The starting design is a 93-residue minibinder set against an immunity protein 35 domain-containing protein from Stappiaceae. A structure prediction model supplies every structure and outcome here; nothing is measured.

Target: MVLISTDEARSIAQQQIDRWNLEHRLQAERLDINWIEISLYQAPIAEGSYGWVFAYQSVDYLKSGHFSDMLAGNAPLLVERTSGKLITLGTAYSVETYIENLEKRGDPYSFDDSAS

Starting design: SREELRERVEAYVFALLPGPEVELGEDQLELFVRLVEKRFGVEISLEEVEETVREYIEENDLDEDDYLDVDGRSIRLRKEGWAEVMARVVLRK

Structure prediction before any mutation:
């Protein structure tokens, strides 16, 4: 079992952001539209024995703070401390709820009494 | 033209969502709808978006259980689905 550092975790999250930015740019070229670049917030929004949670948003919003520059559906990225596995959380529940599921049941999407 | 408007809505939705498949819970669905409202100058209720999602699912012979959370907490579609849904909603205005 190898424990990773916060810097390593951020790098893992950054690799996912880089992949999404590439996909977004290629798709925008194909559709002949302006693409929306995304970037991580500098610090994780949550951290614990499970790992780290990183948020991200459009570069334009991070610079401007304007509502119209925001992304939607930008669920945070969880990086597990012991494996470095990256998990995209959902937007239906709080980050704390997904973390509780992960800690109690081994999967952010595993809910008590809920089969859905 | 209506076709030009449809293409503009679809392009905006493609740019707005991180994709390729996006789950929107209540808060994020509301944010998404408000962003589309602002971009195109229309008023959109969450109810009409949800209704249009159900129409889209039915028309495409999709399994509602695979695309809607059983507890009704979220909607998950590919970007193409979200783009088509929102284009229909905007064009009905």
């Amino acid at each position: 079992m190898v424990l990773i550092s916060t810097d390593e975790a951020r790098s893992i999250a950054q690799q996912q952001i880089d992949r999404w930015n590439l996909e977004h740019r290629l798709q925008a070229e194909r559709l002949d539209i302006n693409w929306i670049e995304i970037s991580l917030y500098q610090a994780p929004i949550a951290e614990g024995s499970y790992g780290w949670v990183f948020a991200y948003q459009s570069v334009d919003y991070l610079k401007s703070g304007h509502f119209s520059d925001m992304l939607a559906g930008n669920a945070p990225l969880l990086v597990e401390r012991t494996s470095g596995k990256l998990i995209t959380l959902g937007t239906a529940y709080s980050v704390e709820t997904y973390i509780e599921n992960l800690e109690k049941r081994g999967d952010p999407y595993s809910f008590d009494d809920s089969a859905s | 033209s209506r076709e030009e408007l449809r293409e503009r809505v679809e392009a905006y939705v493609f740019a707005l969502l991180p994709g390729p498949e996006v789950e929107l819970g209540e808060d994020q669905l509301e944010l998404f709808v408000r962003l589309v409202e602002k971009r195109f100058g229309v008023e959109i209720s969450l109810e009409e978006v949800e209704e249009t999602v159900r129409e889209y699912i039915e028309e495409n012979d999709l399994d509602e259980d695979d695309y809607l959370d059983v507890d009704g907490r979220s909607i998950r579609l590919r970007k193409e689905g979200w783009a088509e849904v929102m284009a229909r909603v905007v064009l009905r205005k």

The binder's first helix and following loop lie against the target's Gln27, Ile36 and Leu71 to Asn74, while its second helix covers the target's Phe67, Ser68, Met70 and Ala72. Between these helices, the binder's Glu23 and Gly25 hydrogen-bond to the target's Thr91. Each trial makes replacements in the template, the best binder so far, and is compared with it.

## Trial 1

Q: Is predicted binding impaired by alanine 15 to arginine, glutamate 21 to isoleucine and phenylalanine 32 to methionine?

A: Not at all; it's enhanced. Arg15 keeps the first helix against the target's Ile36, position 21 still has no lasting contact, and Met32 mostly withdraws from the target's Ala72. The binder's Leu16 now packs against that alanine and forms a backbone hydrogen bond with it, which may explain the gain. All three replacements enter the template, with none individually credited.

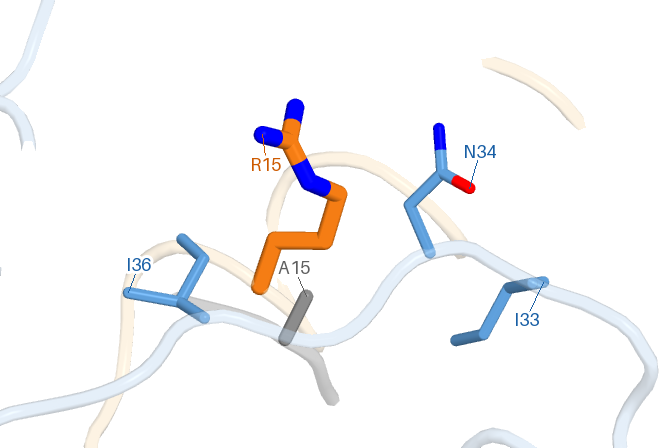
Alanine 15 to arginine near the target's Ile33, Asn34 and Ile36, with the old side chain gray, the new orange and target residues blue. Each close-up shows one of several predicted models, with close polar atoms joined by dashes; the discussion ignores those that don't recur across predictions.

## Trial 2

Q: True or false: a variant with leucine 16 to alanine, proline 18 to arginine and arginine 34 to lysine would outperform the template.

A: False; they are predicted to roughly tie. Ala16 loses leucine's packing and backbone bond with the target's Ala72. Arg18 trades the target's Gly73 and Asn74 for packing on His24 and Ile38, and Lys34 settles against the target's Phe67. Gains may offset losses, and the template stays.

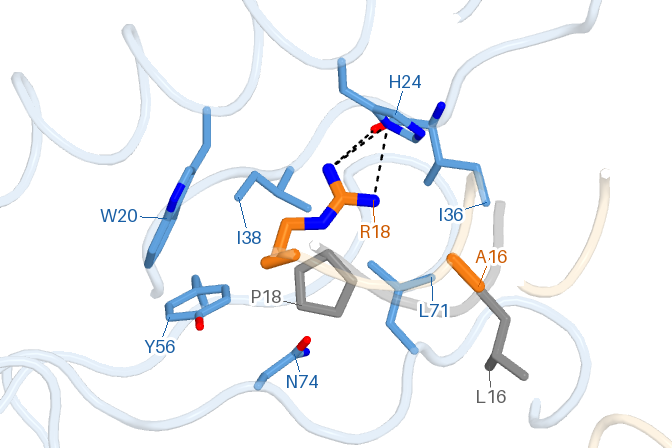
Proline 18 to arginine and leucine 16 to alanine, near the target's His24, Ile38 and Leu71.

## Trial 3

Q: Does glutamate 23 to aspartate disrupt the association?

A: Yes, predicted association is weakened, so glutamate stays. Aspartate keeps the charge on a shorter side chain and makes the same hydrogen bonds from the binder's first strand to the target's Thr91. The contacts don't explain the loss.

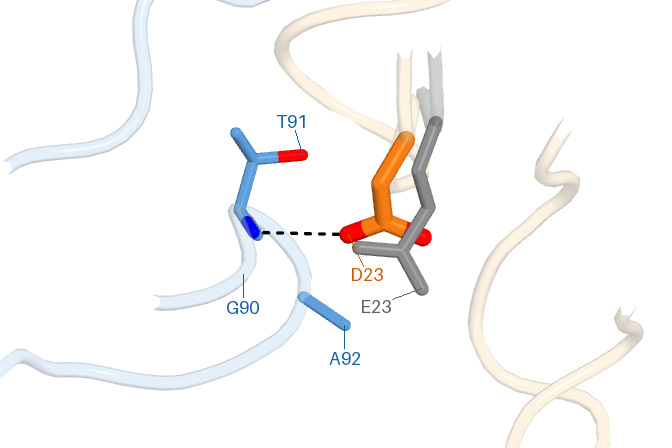
Glutamate 23 to aspartate beside the target's Gly90, Thr91 and Ala92.

## Trial 4

Q: Evaluate leucine 24 to tyrosine, glycine 25 to arginine and arginine 73 to glutamine: better binder, worse, or equivalent?

A: A far worse binder in the model, and it is dropped. Tyr24 gains a hydrogen bond to the target's Ala72, and Arg25 bonds to the target's Ala92 instead of Thr91. Gln73 gives up arginine's bonds to the target's Ala92 and Tyr93. The binder's Phe14, Leu17 and Pro18 also lose packing, so the added bulk may unseat the interface.

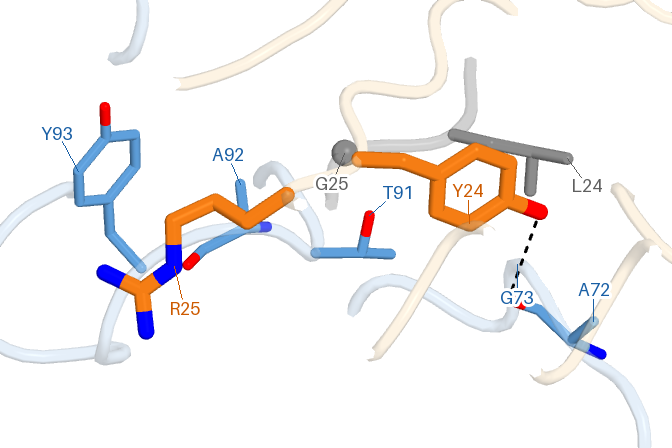
Leucine 24 to tyrosine and glycine 25 to arginine, near the target's Ala72, Thr91 and Ala92.

## Trial 5

Q: Is binding lower or higher after glutamate 23 to leucine, leucine 24 to isoleucine and leucine 31 to phenylalanine?

A: Much lower, as computed, and the template stands. The model cannot place this binder reliably, so its contacts are unknown. Leucine lacks the carboxylate that bonded to the target's Thr91, and phenylalanine might crowd the target's Phe67 and Ala72, but neither effect is isolated.

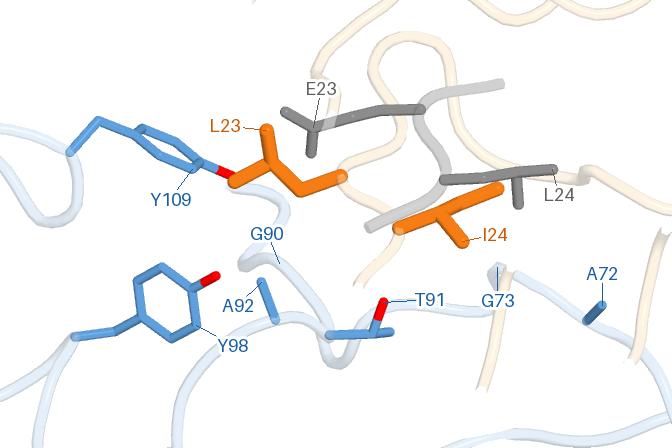
Glutamate 23 to leucine and leucine 24 to isoleucine, with the target's Ala72, Gly73 and Thr91.

## Trial 6

Q: Is binding worse or better with glutamine 28 to histidine and arginine 73 to valine?

A: Neither; the prediction is about level, and the template stays. His28, in the second helix, keeps glutamine's packing on the target's Thr91 but loses its bond to Gly73. Val73 only brushes the target's Tyr93. Apparently the lost hydrogen bonds are dispensable in this combination.

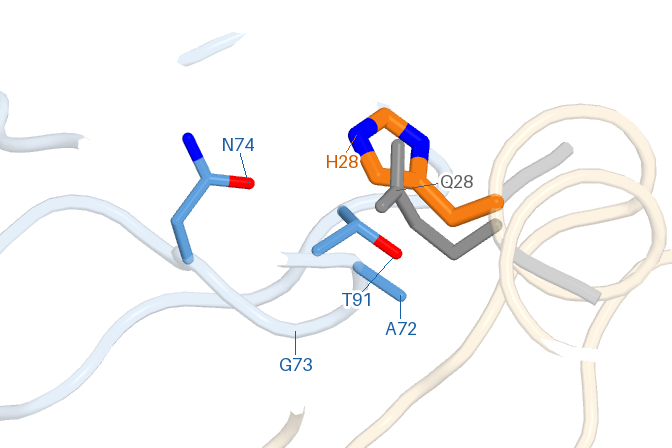
Glutamine 28 to histidine beside the target's Gly73 and Thr91.

## Trial 7

Q: Is predicted binding impaired by arginine 73 to aspartate?

A: Yes, severely, so it is discarded. This loop position loses its bonds to the target's Ala92 and Tyr93 and most of its packing on the tyrosine. Valine gave up the same contacts in a variant that tied, so the negative charge may be the trouble, perhaps because it faces a backbone carbonyl.

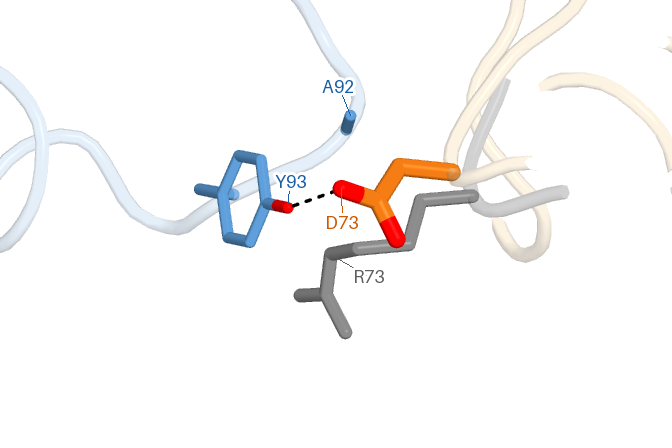
Arginine 73 to aspartate beside the target's Ala92 and Tyr93.

## Trial 8

Q: True or false: methionine 32 to serine would outperform the template.

A: False; it is expected to underperform, and methionine stays. Both side chains merely graze the target's Ala72. Elsewhere, the binder's Arg73 loses packing on the target's Tyr93, and its Lys79 loses a bond to the target's Gln27. A large nonpolar residue here may support the binder's own fold.

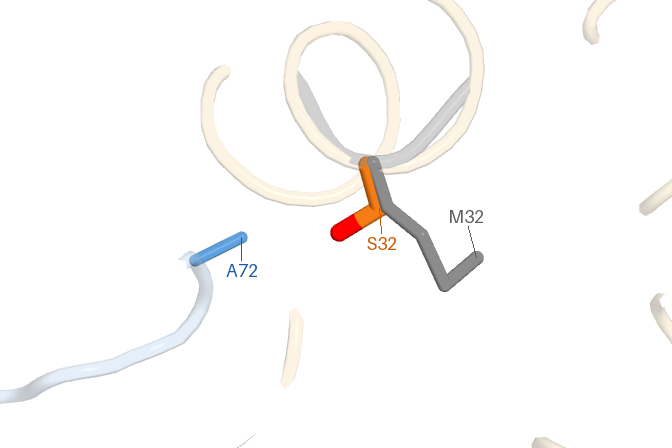
Methionine 32 to serine near the target's Ala72.

## Trial 9

Q: Do arginine 73 to lysine and lysine 79 to glutamine disrupt the association?

A: Yes, the modelled association suffers greatly, and neither is kept. Lys73 still lies against the target's Tyr93 but lacks arginine's hydrogen bonds. Gln79, in the fourth helix, loses the bond to the target's Gln27. Those bonds also vanished in trial 6 without clear cost, so they alone don't explain this drop.

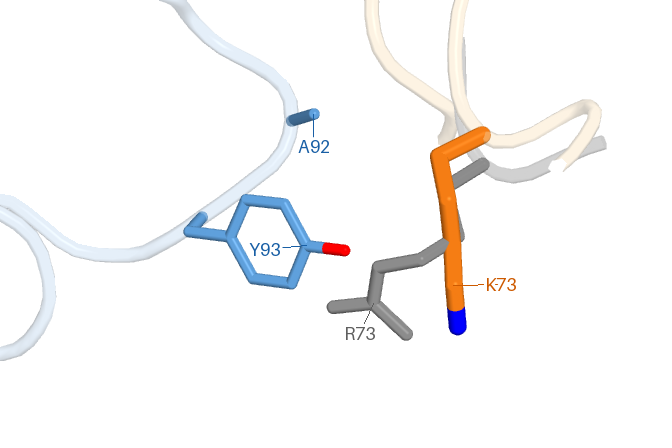
Arginine 73 to lysine beside the target's Ala92 and Tyr93.

## Trial 10

Q: Evaluate leucine 35 to phenylalanine and lysine 79 to tyrosine: better binder, worse, or equivalent?

A: A worse binder by prediction, so the template holds. Tyr79 now packs on the target's Gln27 and bonds to the target's Glu23. Phe35, though, loses leucine's close fit against the target's Phe67 and Ser68, and the binder's Lys38 also slips off Phe67. The rigid ring may suit this patch poorly.

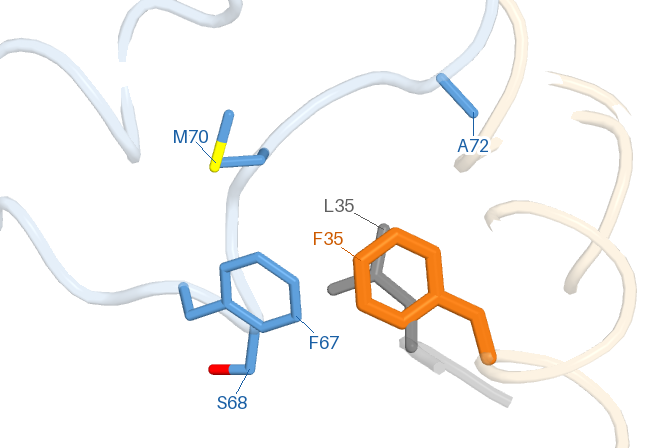
Leucine 35 to phenylalanine near the target's Phe67, Ser68 and Met70.

## Trial 11

Q: Is binding lower or higher after phenylalanine 14 to leucine?

A: Lower, in the model, so phenylalanine stays. Its ring reaches from the first helix to the target's Gln27 and Leu31, whereas leucine only skims Gln27. New contacts elsewhere apparently fail to make up for the smaller side chain.

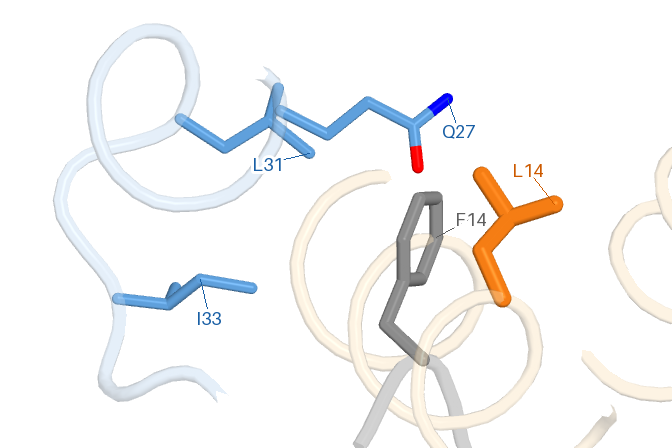
Phenylalanine 14 to leucine near the target's Gln27, Leu31 and Ile33.

## Trial 12

Q: Is binding worse or better with glutamate 23 to serine, leucine 31 to isoleucine and serine 74 to arginine?

A: Far worse, as predicted, with no dependable placement; all three are dropped. In the template, Glu23 bonds to the target's Thr91, Leu31 packs on its Phe67 and Ala72, and Ser74 grazes its Ala92. Trial 5 also altered binder positions 23 and 31, which suggests that at least one is sensitive.

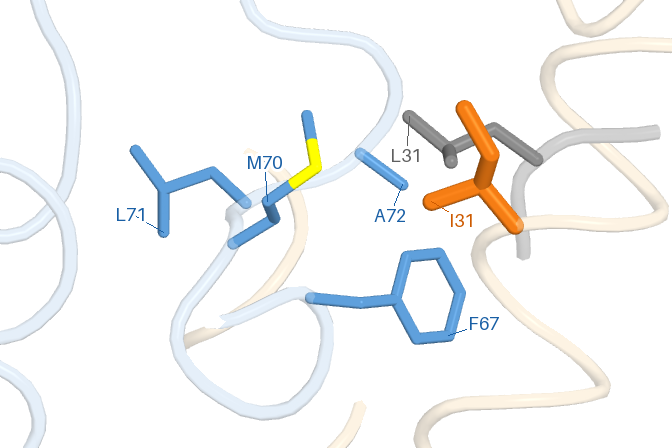
Leucine 31 to isoleucine with the target's Phe67, Met70 and Ala72.

## Trial 13

Q: Is predicted binding impaired by glycine 19 to proline and arginine 73 to glutamine?

A: No, it improves, and both enter the template. Glycine hardly reached the target, but Pro19 packs against its Trp20 and Thr88, and the binder's Pro18 gains a backbone bond to Trp20. Gln73 again loses arginine's contacts with the target's Ala92 and Tyr93. Proline, which adds nonpolar surface and stiffens a loop, is the likelier contributor, though it is not tested alone.

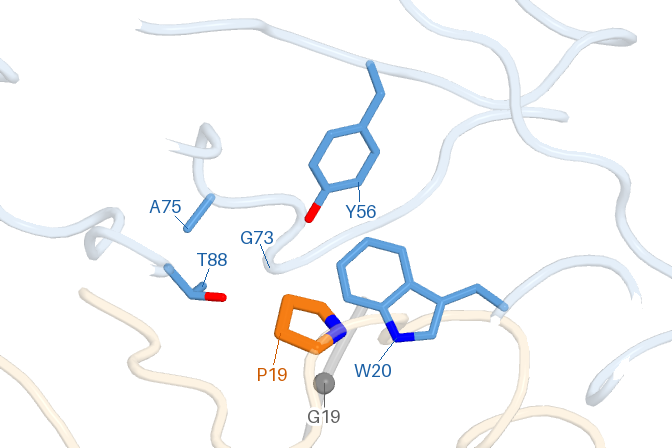
Glycine 19 to proline near the target's Trp20 and Thr88, with the old binder laid onto the new pose.

## Trial 14

Q: True or false: arginine 15 to methionine would outperform the template.

A: True, it is predicted to, and it becomes the template. Arginine packed on the target's His24, Ile33 and Ile36 and bonded to its Asn34 backbone. Methionine keeps His24 and Ile36 and adds Trp35. This largely nonpolar patch seems to prefer a flexible, uncharged side chain, even at the cost of a hydrogen bond.

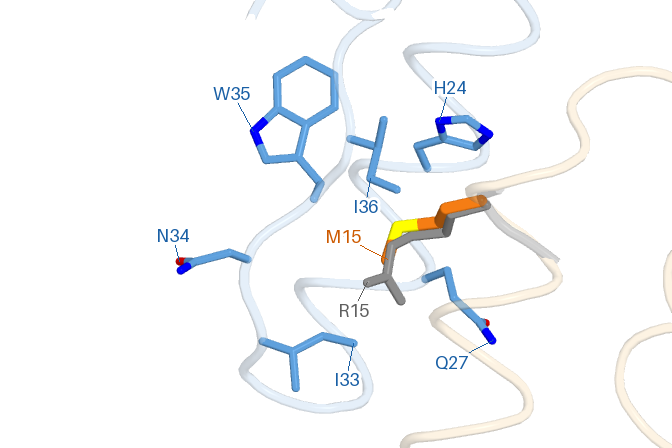
Arginine 15 to methionine among the target's His24, Trp35 and Ile36.

## Trial 15

Q: Do glutamate 23 to aspartate, glutamate 26 to arginine and glutamate 50 to phenylalanine disrupt the association?

A: No, computed association is about the same, and the template stays. Asp23 loses packing on the target's Ala92 and Tyr109 but keeps the bond to its Tyr98 and adds one to Thr91. Positions 26 and 50 make no lasting target contact. Aspartate's cost in trial 3 thus seems to depend on context.

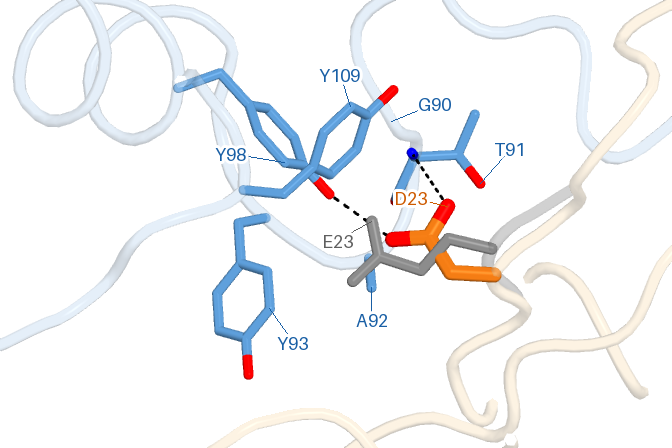
Glutamate 23 to aspartate near the target's Thr91, Tyr98 and Tyr109.

## Trial 16

Q: Evaluate glycine 72 to arginine: better binder, worse, or equivalent?

A: Roughly equivalent in the model, so it is not adopted. Glycine had no stable contact, while Arg72 packs on the target's Tyr93 and Phe111 and makes a backbone bond to Tyr93. The binder's Val70 and Leu31 lose packing on the target's Phe111 and Phe67 respectively, possibly cancelling the gain.

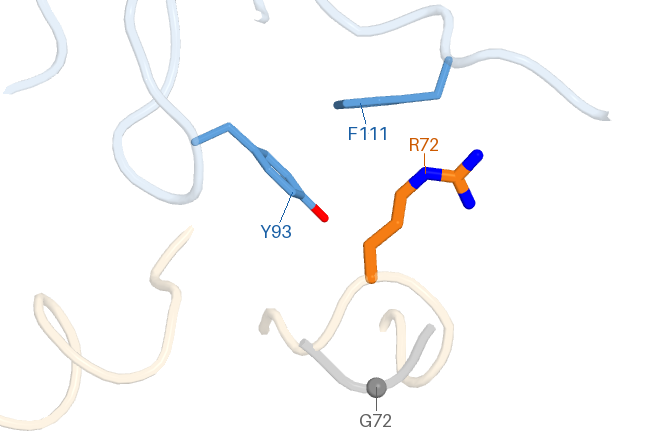
Glycine 72 to arginine near the target's Tyr93 and Phe111, with the old binder laid onto the new pose.

## Trial 17

Q: Is binding lower or higher after leucine 17 to alanine, glutamate 23 to aspartate and glycine 72 to arginine?

A: Neither; predicted binding is essentially the same, and the template stays. Ala17 touches the target's Gly73 instead of Ala72, and Asp23 retains bonds to its Thr91 and Tyr98. Arg72 finds no lasting partner this time. The binder's Leu16 loses packing, perhaps offset by its Arg8 reaching the target's Leu31 and Ile33.

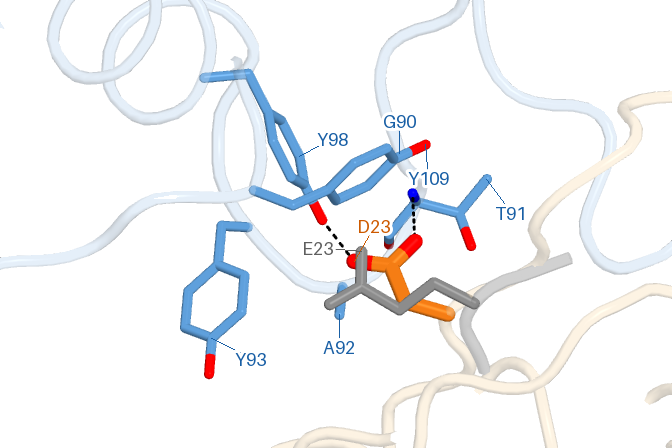
Glutamate 23 to aspartate beside the target's Thr91, Ala92 and Tyr98.

## What the target wants

The best design comes from trial 14. It carries Met15, Pro19, Ile21, Met32 and Gln73, and is predicted to bind far better than the start, with a confidently modelled interface.

Final design: SREELRERVEAYVFMLLPPPIVELGEDQLELMVRLVEKRFGVEISLEEVEETVREYIEENDLDEDDYLDVDGQSIRLRKEGWAEVMARVVLRK

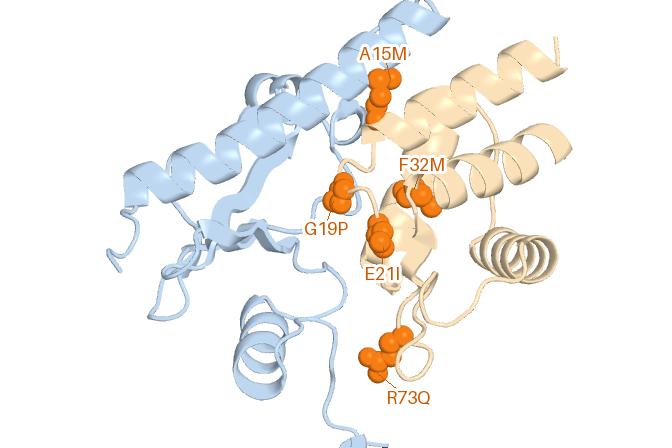
The final complex, target pale blue and binder pale orange, with side chains that differ from the start as orange spheres.

The predictions favor nonpolar packing from the binder's first helix and loop: an aromatic ring at 14, methionine at 15 against the target's His24, Trp35 and Ile36, and proline at 19 against its Trp20 and Thr88. The binder's Leu16 and Leu17 cover the target's Ala72, though variants with alanine at either position tie.

In the second helix, the predictions favor keeping leucines 31 and 35 against the target's Phe67, and methionine over serine at 32. At binder position 23 they favor an acid, with glutamate the safer choice, bonding to the target's Thr91 and Tyr98. Position 73, beside the target's Tyr93, can hold arginine or, in some combinations, a neutral residue.

They argue against aspartate at 73, leucine at 14 and, less certainly, bulky residues at 24 and 25 together or an aromatic ring at 31 or 35.